# Sequence edits to a minibinder for a streptococcal HeH/LEM domain

The target was the HeH/LEM domain from Streptococcus.

Target sequence: MNKYRSTVDFTSRAEGVSCSEGQIVELDGAVANQINDKASEKFPDYAPFLELVERKKQTVADIKKALEEKGIDYPSKATKEELLALLVE

Starting binder sequence: GRIRPRPLLDEPAFLLEYERGRRRVYVYAERLPDGRAYRFTRIVVVDGEPRVEAERIANVRTVRAAVRVARRIILERLRQ

Predicted structure:
């Protein structure tokens, strides 16, 4: 999950989100994008409703999972940097 | 207190809220299906219970214009 700051009070029940202005919330990037897309469509004068504050740090486990989903083999002793390099391919 | 809109992203509507101490006045502003007007419902909380006091339609097409109308409705109530 990423951390976002809410720029306005708002409610979006579809995503289960209700925020006060200035509130910090943790959301998946896809969820936050859906909210901001709806905000831009319906309330363009007040959009975006969510501003990124902090992006989720990838863990070694996250990177290994991504490699496994792509079917890419990796050394068990690979460093985080080495694993990331394999994903670029 | 401050008067600011609260968009309700699942509806063609917003809530404009005023709270100061025990005074709570809200306007629920709903965009009508043809997009040419909004319906404004003024709600006052009395003894913890919301009560609809008034309903008004104004021919405004933008959220910004609807917010101005809703704000006026709250301010008129606060003068009573």
């Amino acid at each position: 999950m990423n951390k976002y700051r809410s720029t306005v009070d708002f409610t979006s029940r579809a995503e289960g989100v209700s925020c006060s202005e200035g509130q910090i919330v943790e959301l998946d990037g896809a969820v936050a994008n859906q909210i901001n897309d709806k905000a831009s469509e319906k309330f363009p004068d007040y959009a975006p409703f969510l501003e990124l504050v902090e992006r989720k740090k990838q863990t070694v486990a996250d990177i290994k999972k991504a490699l496994e989903e792509k079917g890419i083999d990796y050394p068990s002793k690979a460093t985080k940097e080495e694993l990331l390099a394999l994903l670029v391919e | 207190g401050r008067i600011r809109p609260r968009p309700l992203l699942d509806e063609p509507a917003f809530l404009l809220e005023y709270e100061r101490g025990r005074r709570r006045v809200y306007v629920y502003a709903e965009r009508l299906p043809d997009g040419r007007a909004y319906r404004f419902t003024r709600i006052v909380v009395v003894d913890g219970e919301p009560r609809v006091e008034a309903e008004r339609i104004a021919n405004v097409r933008t959220v910004r214009a609807a917010v101005r109308v809703a704000r006026r409705i709250i301010l008129e109530r606060l003068r009573q």

All structures and outcomes described here were computed predictions, not measurements of binding.

(1) The E17M variant was predicted to bind the target less well than the starting design, which served as the first parent. The edit replaced a negatively charged glutamate in the binder's second strand with a flexible, nonpolar methionine. Neither design could be placed reliably on the target, so no contact explained the loss. The edit was dropped.

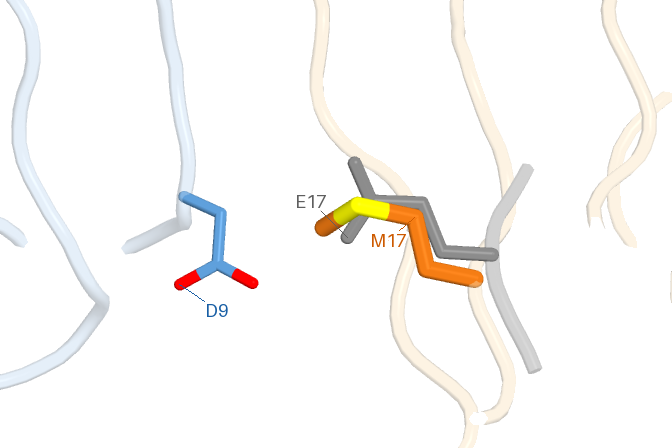
Close-up of E17M with target D9, showing the old side chain in gray, the new one in orange and the target residue in blue. Each close-up shows one of several predicted models, with close polar atoms joined by dashes; the text follows the consensus of the predictions, so the two can differ.

(2) In comparison to the parent, the binder carrying P5R showed a predicted loss of affinity. A rigid proline in the first strand gave way to a long, positively charged arginine. The binding mode was uncertain both before and after, which left the effects of charge, size and backbone freedom unresolved. The parent was retained.

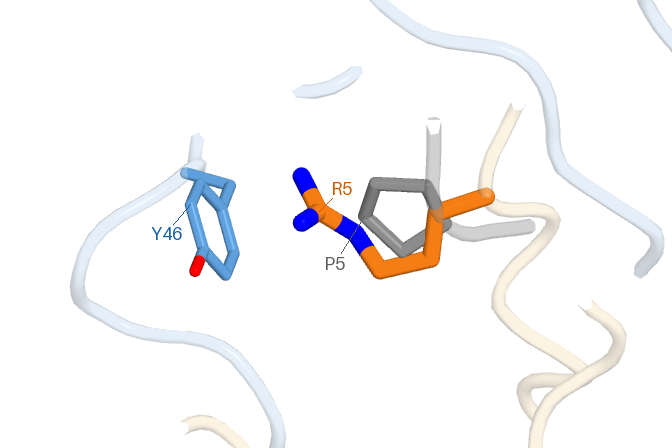
The P5R edit, drawn with target Y46.

(3) Introduced into the binder, R64K left the predicted affinity about the same. This exchange in the helix preserved the positive charge while replacing a guanidinium group with an amine. A neutral result was consistent with so conservative an edit, although neither model was dependable enough to show what the residue touched. R64 stayed in place.

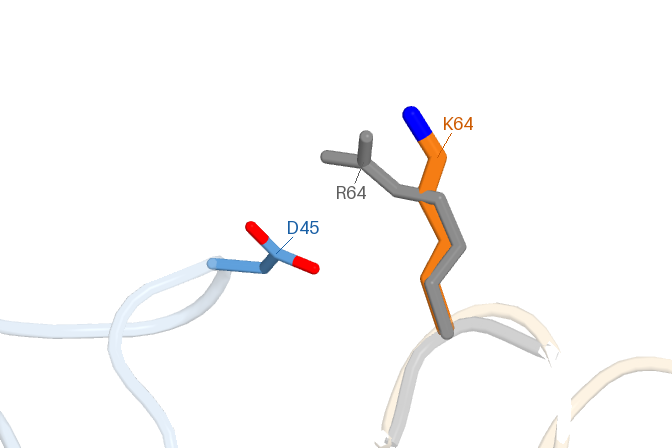
The R64K edit, drawn with target D45.

(4) The L9F/R64K variant was predicted to bind more weakly than the parent. It combined the same lysine with a larger, aromatic side chain in the loop after the first strand. Since R64K alone had made little difference, L9F was the likelier cause, but it was not tested separately, and no reliable complex showed how the ring was accommodated. Neither edit was kept.

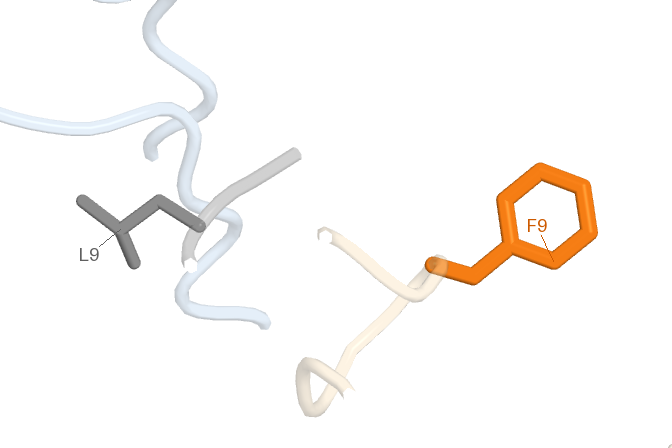
The L9F edit, with the old binder laid onto the new pose and no target residue near enough to be drawn.

(5) Relative to the parent, the binder carrying R6N lost predicted affinity. Asparagine kept some hydrogen-bonding capacity at this first-strand position but lacked the charge and reach of arginine. With the binder's placement still unsettled, the loss could not be traced to a particular partner, and the edit was discarded.

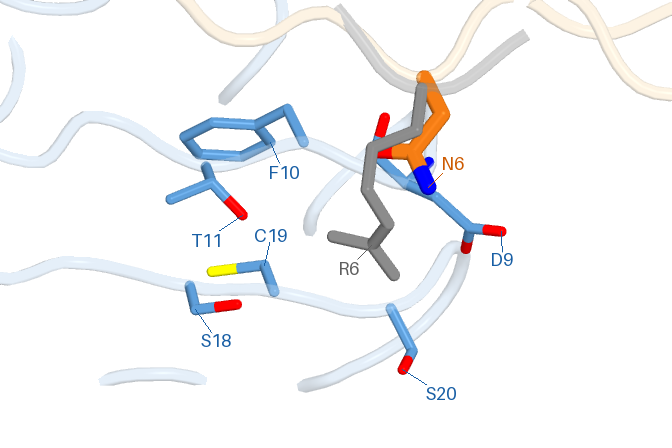
The R6N edit, with target D9, F10, T11, S18, C19 and S20.

(6) Introduced at the same position, R6S also compromised the predicted affinity. Again there were no trustworthy contacts to compare. Two short, neutral, polar residues had now fared worse than arginine, suggesting that polarity alone was insufficient and that length, positive charge or both mattered. The parent kept R6.

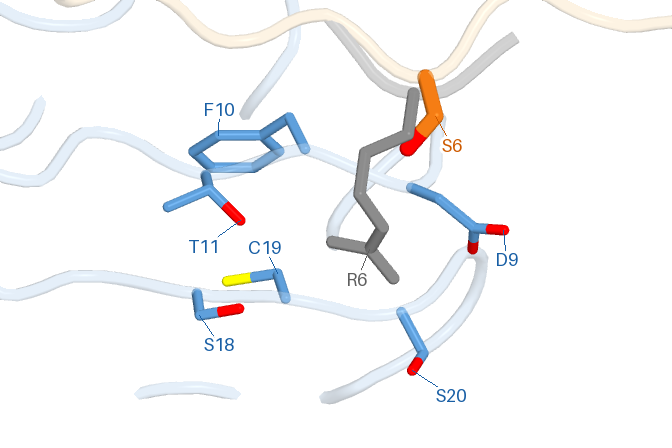
The R6S edit, with target D9, F10, T11, S18, C19 and S20.

(7) For the L8V variant, the prediction was weaker binding. Valine is shorter than leucine and generally well suited to strands, yet that preference brought no benefit in the binder's first strand. The models were too uncertain to supply a structural reason, and the starting design remained the parent.

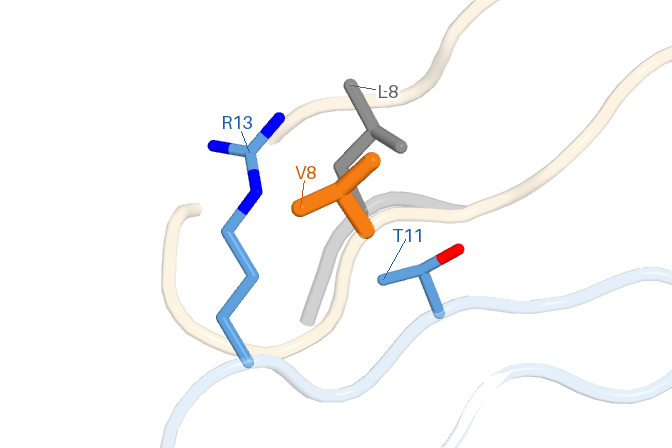
The L8V edit, shown with target T11 and R13.

(8) Compared with the parent, the binder carrying P5L showed a gain in predicted affinity. Whereas the proline design had no well-defined position on the target, the variant had one, with L5 of the first strand resting against Y46 in a target helix. Leucine plausibly offered a good nonpolar surface to the tyrosine ring. Removing proline seemed insufficient by itself, because arginine at this site had fared worse. P5L was carried forward.

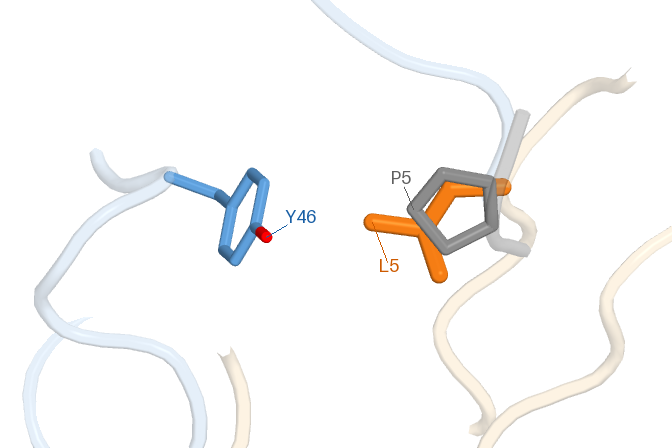
The P5L edit, shown with target Y46.

(9) Introduced together, L5M/P12D improved the predicted affinity. M5 lay against target Y46, as leucine had. In the binder's second strand, P12 had made no consistent contact, whereas D12 just grazed target K42. The flexible methionine may have fitted the ring better, and aspartate may have benefited from the nearby positive charge or relieved a backbone constraint. The round did not separate these contributions, and both edits passed into the new parent.

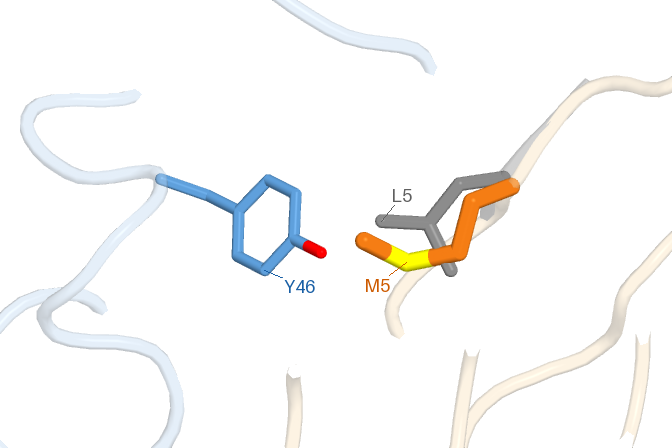
The L5M edit, shown with target Y46.

(10) The L8Y variant was predicted to bind the target better than the parent. In the first strand, L8 had only brushed target T11 and F43, while Y8 settled against T11, a target strand residue. Elsewhere, binder R6 gained a hydrogen bond to target S18, and binder D10 exchanged its packing against target S12 and R13 for contact with A14 and a salt bridge to K38. Binder L9 lost its contact with target F10. The broad tyrosine ring may therefore have helped both directly and by shifting the neighbouring loop. L8Y was kept.

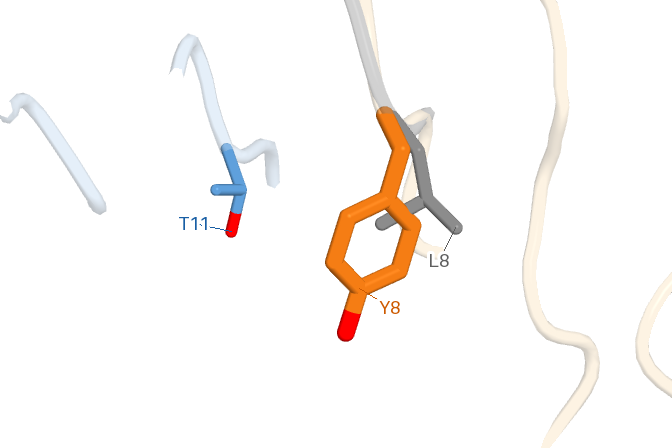
The L8Y edit, drawn with target T11.

(11) In comparison to the parent, the binder carrying V63R showed a large loss of predicted affinity. V63, in the binder's helix, had nestled against both F43 and Y46 of the target, but arginine retained only F43. Binder Y8 gained contact with target R13, while binder E17 came close to the like-charged target D9. The likely difficulty was that a long, charged side chain suited the aromatic patch poorly, perhaps compounded by repulsion between the acids. The parent was unchanged.

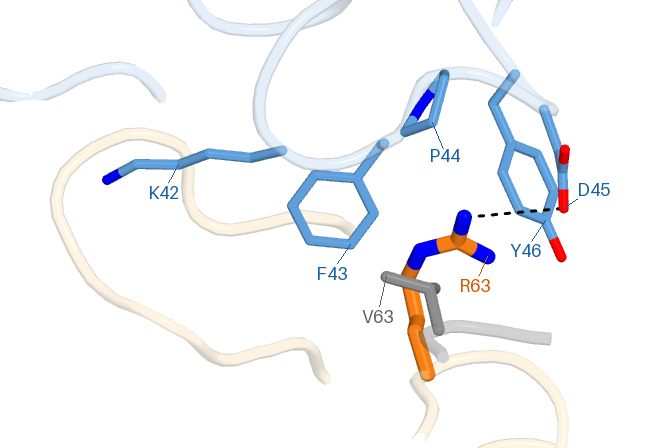
The V63R edit, with target K42, F43, P44, D45 and Y46.

(12) Introduced into the second strand, F14Y severely compromised the predicted affinity. Both the old and the new ring lay against target F43, and the only other change was added packing between binder E11 and target R13, so the contacts did not explain the loss. One possibility was that the extra hydroxyl entered a nonpolar environment with no hydrogen-bonding partner. F14 was retained.

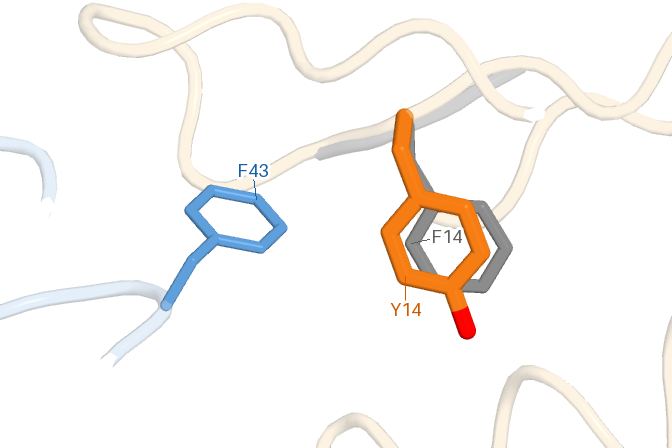
The F14Y edit, drawn with target F43.

(13) The F14Y/V63E variant was predicted to bind far worse than the parent. Binder F14 had contacted target F43, and binder V63 both F43 and Y46, but with the two edits the complex could no longer be modelled with confidence. A carboxylate would be expected to suit this aromatic surface poorly. However, F14Y alone had already caused a large loss, so the share due to V63E remained uncertain. Both edits were discarded.

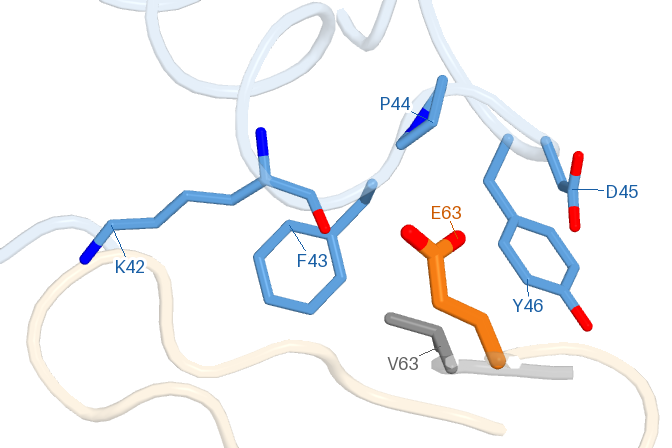
The V63E edit, with target K42, F43, P44, D45 and Y46.

(14) Relative to the parent, the binder carrying M5H showed a steep fall in predicted affinity. Methionine had contacted target Y46 from the first strand, and histidine reached both Y46 and F43. At the same time, binder V63 lost target Y46 and binder D10 lost target A14. The rigid, more polar imidazole may have disturbed the packing around the aromatic pair, so that touching another residue did not amount to a better fit. This reading agreed with the earlier preference for leucine over arginine. M5 stayed.

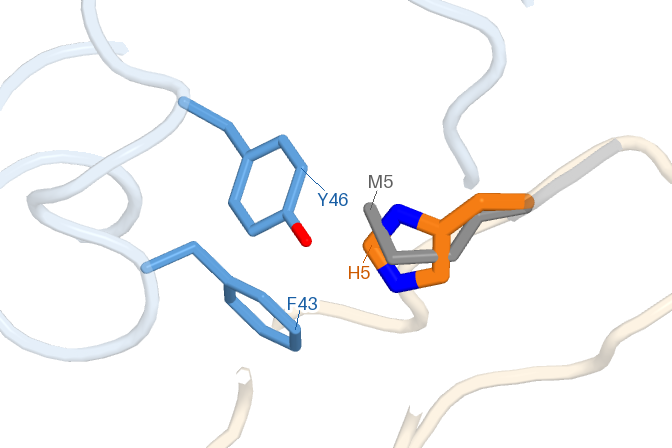
The M5H edit, shown with target F43 and Y46.

(15) Introduced into the first strand, P7A gave an improved predicted affinity. P7 had packed against target F10, F43 and F49 and formed a main-chain hydrogen bond with T11. Alanine gave up F10, kept the rest and added a main-chain hydrogen bond with target D9. Unlike proline, alanine has a backbone NH to donate, which probably allowed fuller pairing with the target strand. Binder R64 also gained a hydrogen bond to the backbone of target D45, while binder D10 no longer packed against target A14. The variant became the parent.

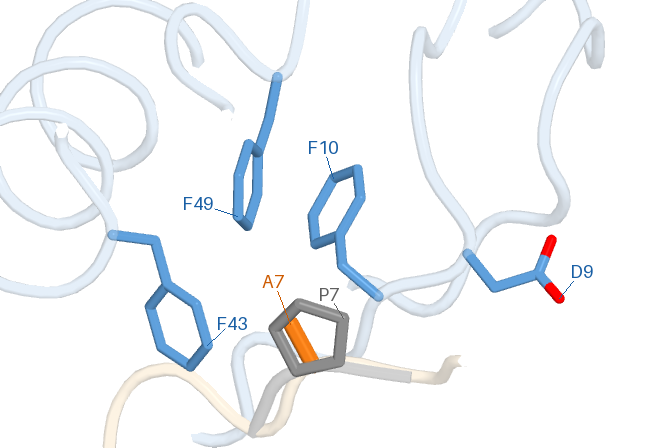
The P7A edit, with target D9, F10, F43 and F49.

(16) For the E11R variant, the prediction was much weaker binding. E11, in the binder's loop, had formed a salt bridge with target R13, whereas arginine made only glancing contact with target K42. Binder L9 regained target F10, and binder D10 regained packing against target S12 and R13. However, binder R6 lost its packing against target F10, and binder R64 lost its hydrogen bond to the backbone of target D45. Reversing the charge probably removed a useful attraction and unsettled the surrounding interface. The edit was not kept.

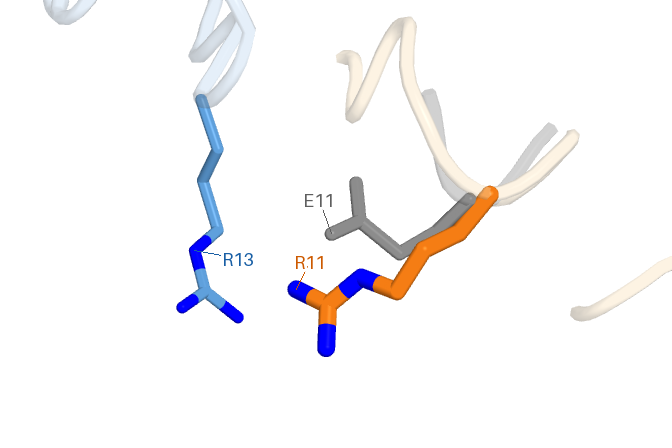
The E11R edit, drawn with target R13.

The best design was the one obtained in round 15, which differed from the start by P5M/P7A/L8Y/P12D. It was predicted to bind far better than the starting design, and its interface was modelled with confidence.

Final binder sequence: GRIRMRAYLDEDAFLLEYERGRRRVYVYAERLPDGRAYRFTRIVVVDGEPRVEAERIANVRTVRAAVRVARRIILERLRQ

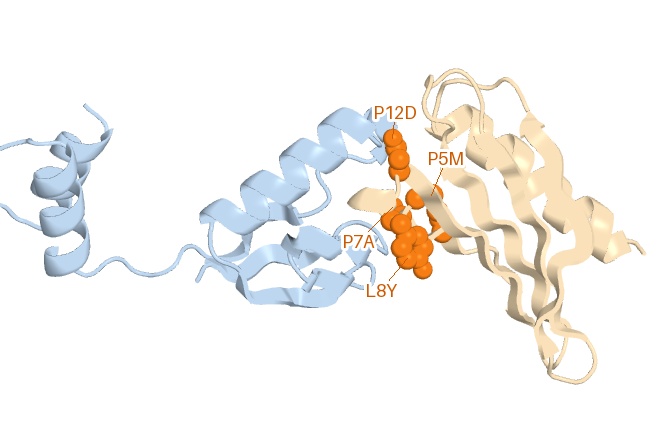
The whole final complex, with the target in pale blue, the binder in pale orange and the side chains that differ from the start as orange spheres.

Taken together, the predictions favored a binder that paired its backbone with the target around D9 to T11, through binder A7 and L9. At position 7, a small residue with a free backbone NH did better than proline. At position 8, tyrosine lying against target T11 was preferred to leucine, and valine had fared worse than leucine in the starting design. Position 6 favored the long arginine, which in the final model formed hydrogen bonds to target T11 and S18 and to the backbone of F10 and C19.

The predictions also favored nonpolar cover for the target's aromatic F43, Y46 and F49. On the binder, this meant methionine or leucine at position 5, leucine at 9, phenylalanine at 14 and a compact valine at 63. Complementary charges completed the modelled interface, with binder D10, E11 and R64 forming salt bridges to target K38, R13 and D45, respectively. Of these, E11 had the clearest support from an edit, while D10 was never varied and lysine had been tolerated at 64 in the starting design. The changes to avoid, according to the predictions, were proline in the pairing strand, short replacements for R6, a positive charge at position 11, and polar or charged groups facing the aromatic patch, even one as small as a hydroxyl on binder F14.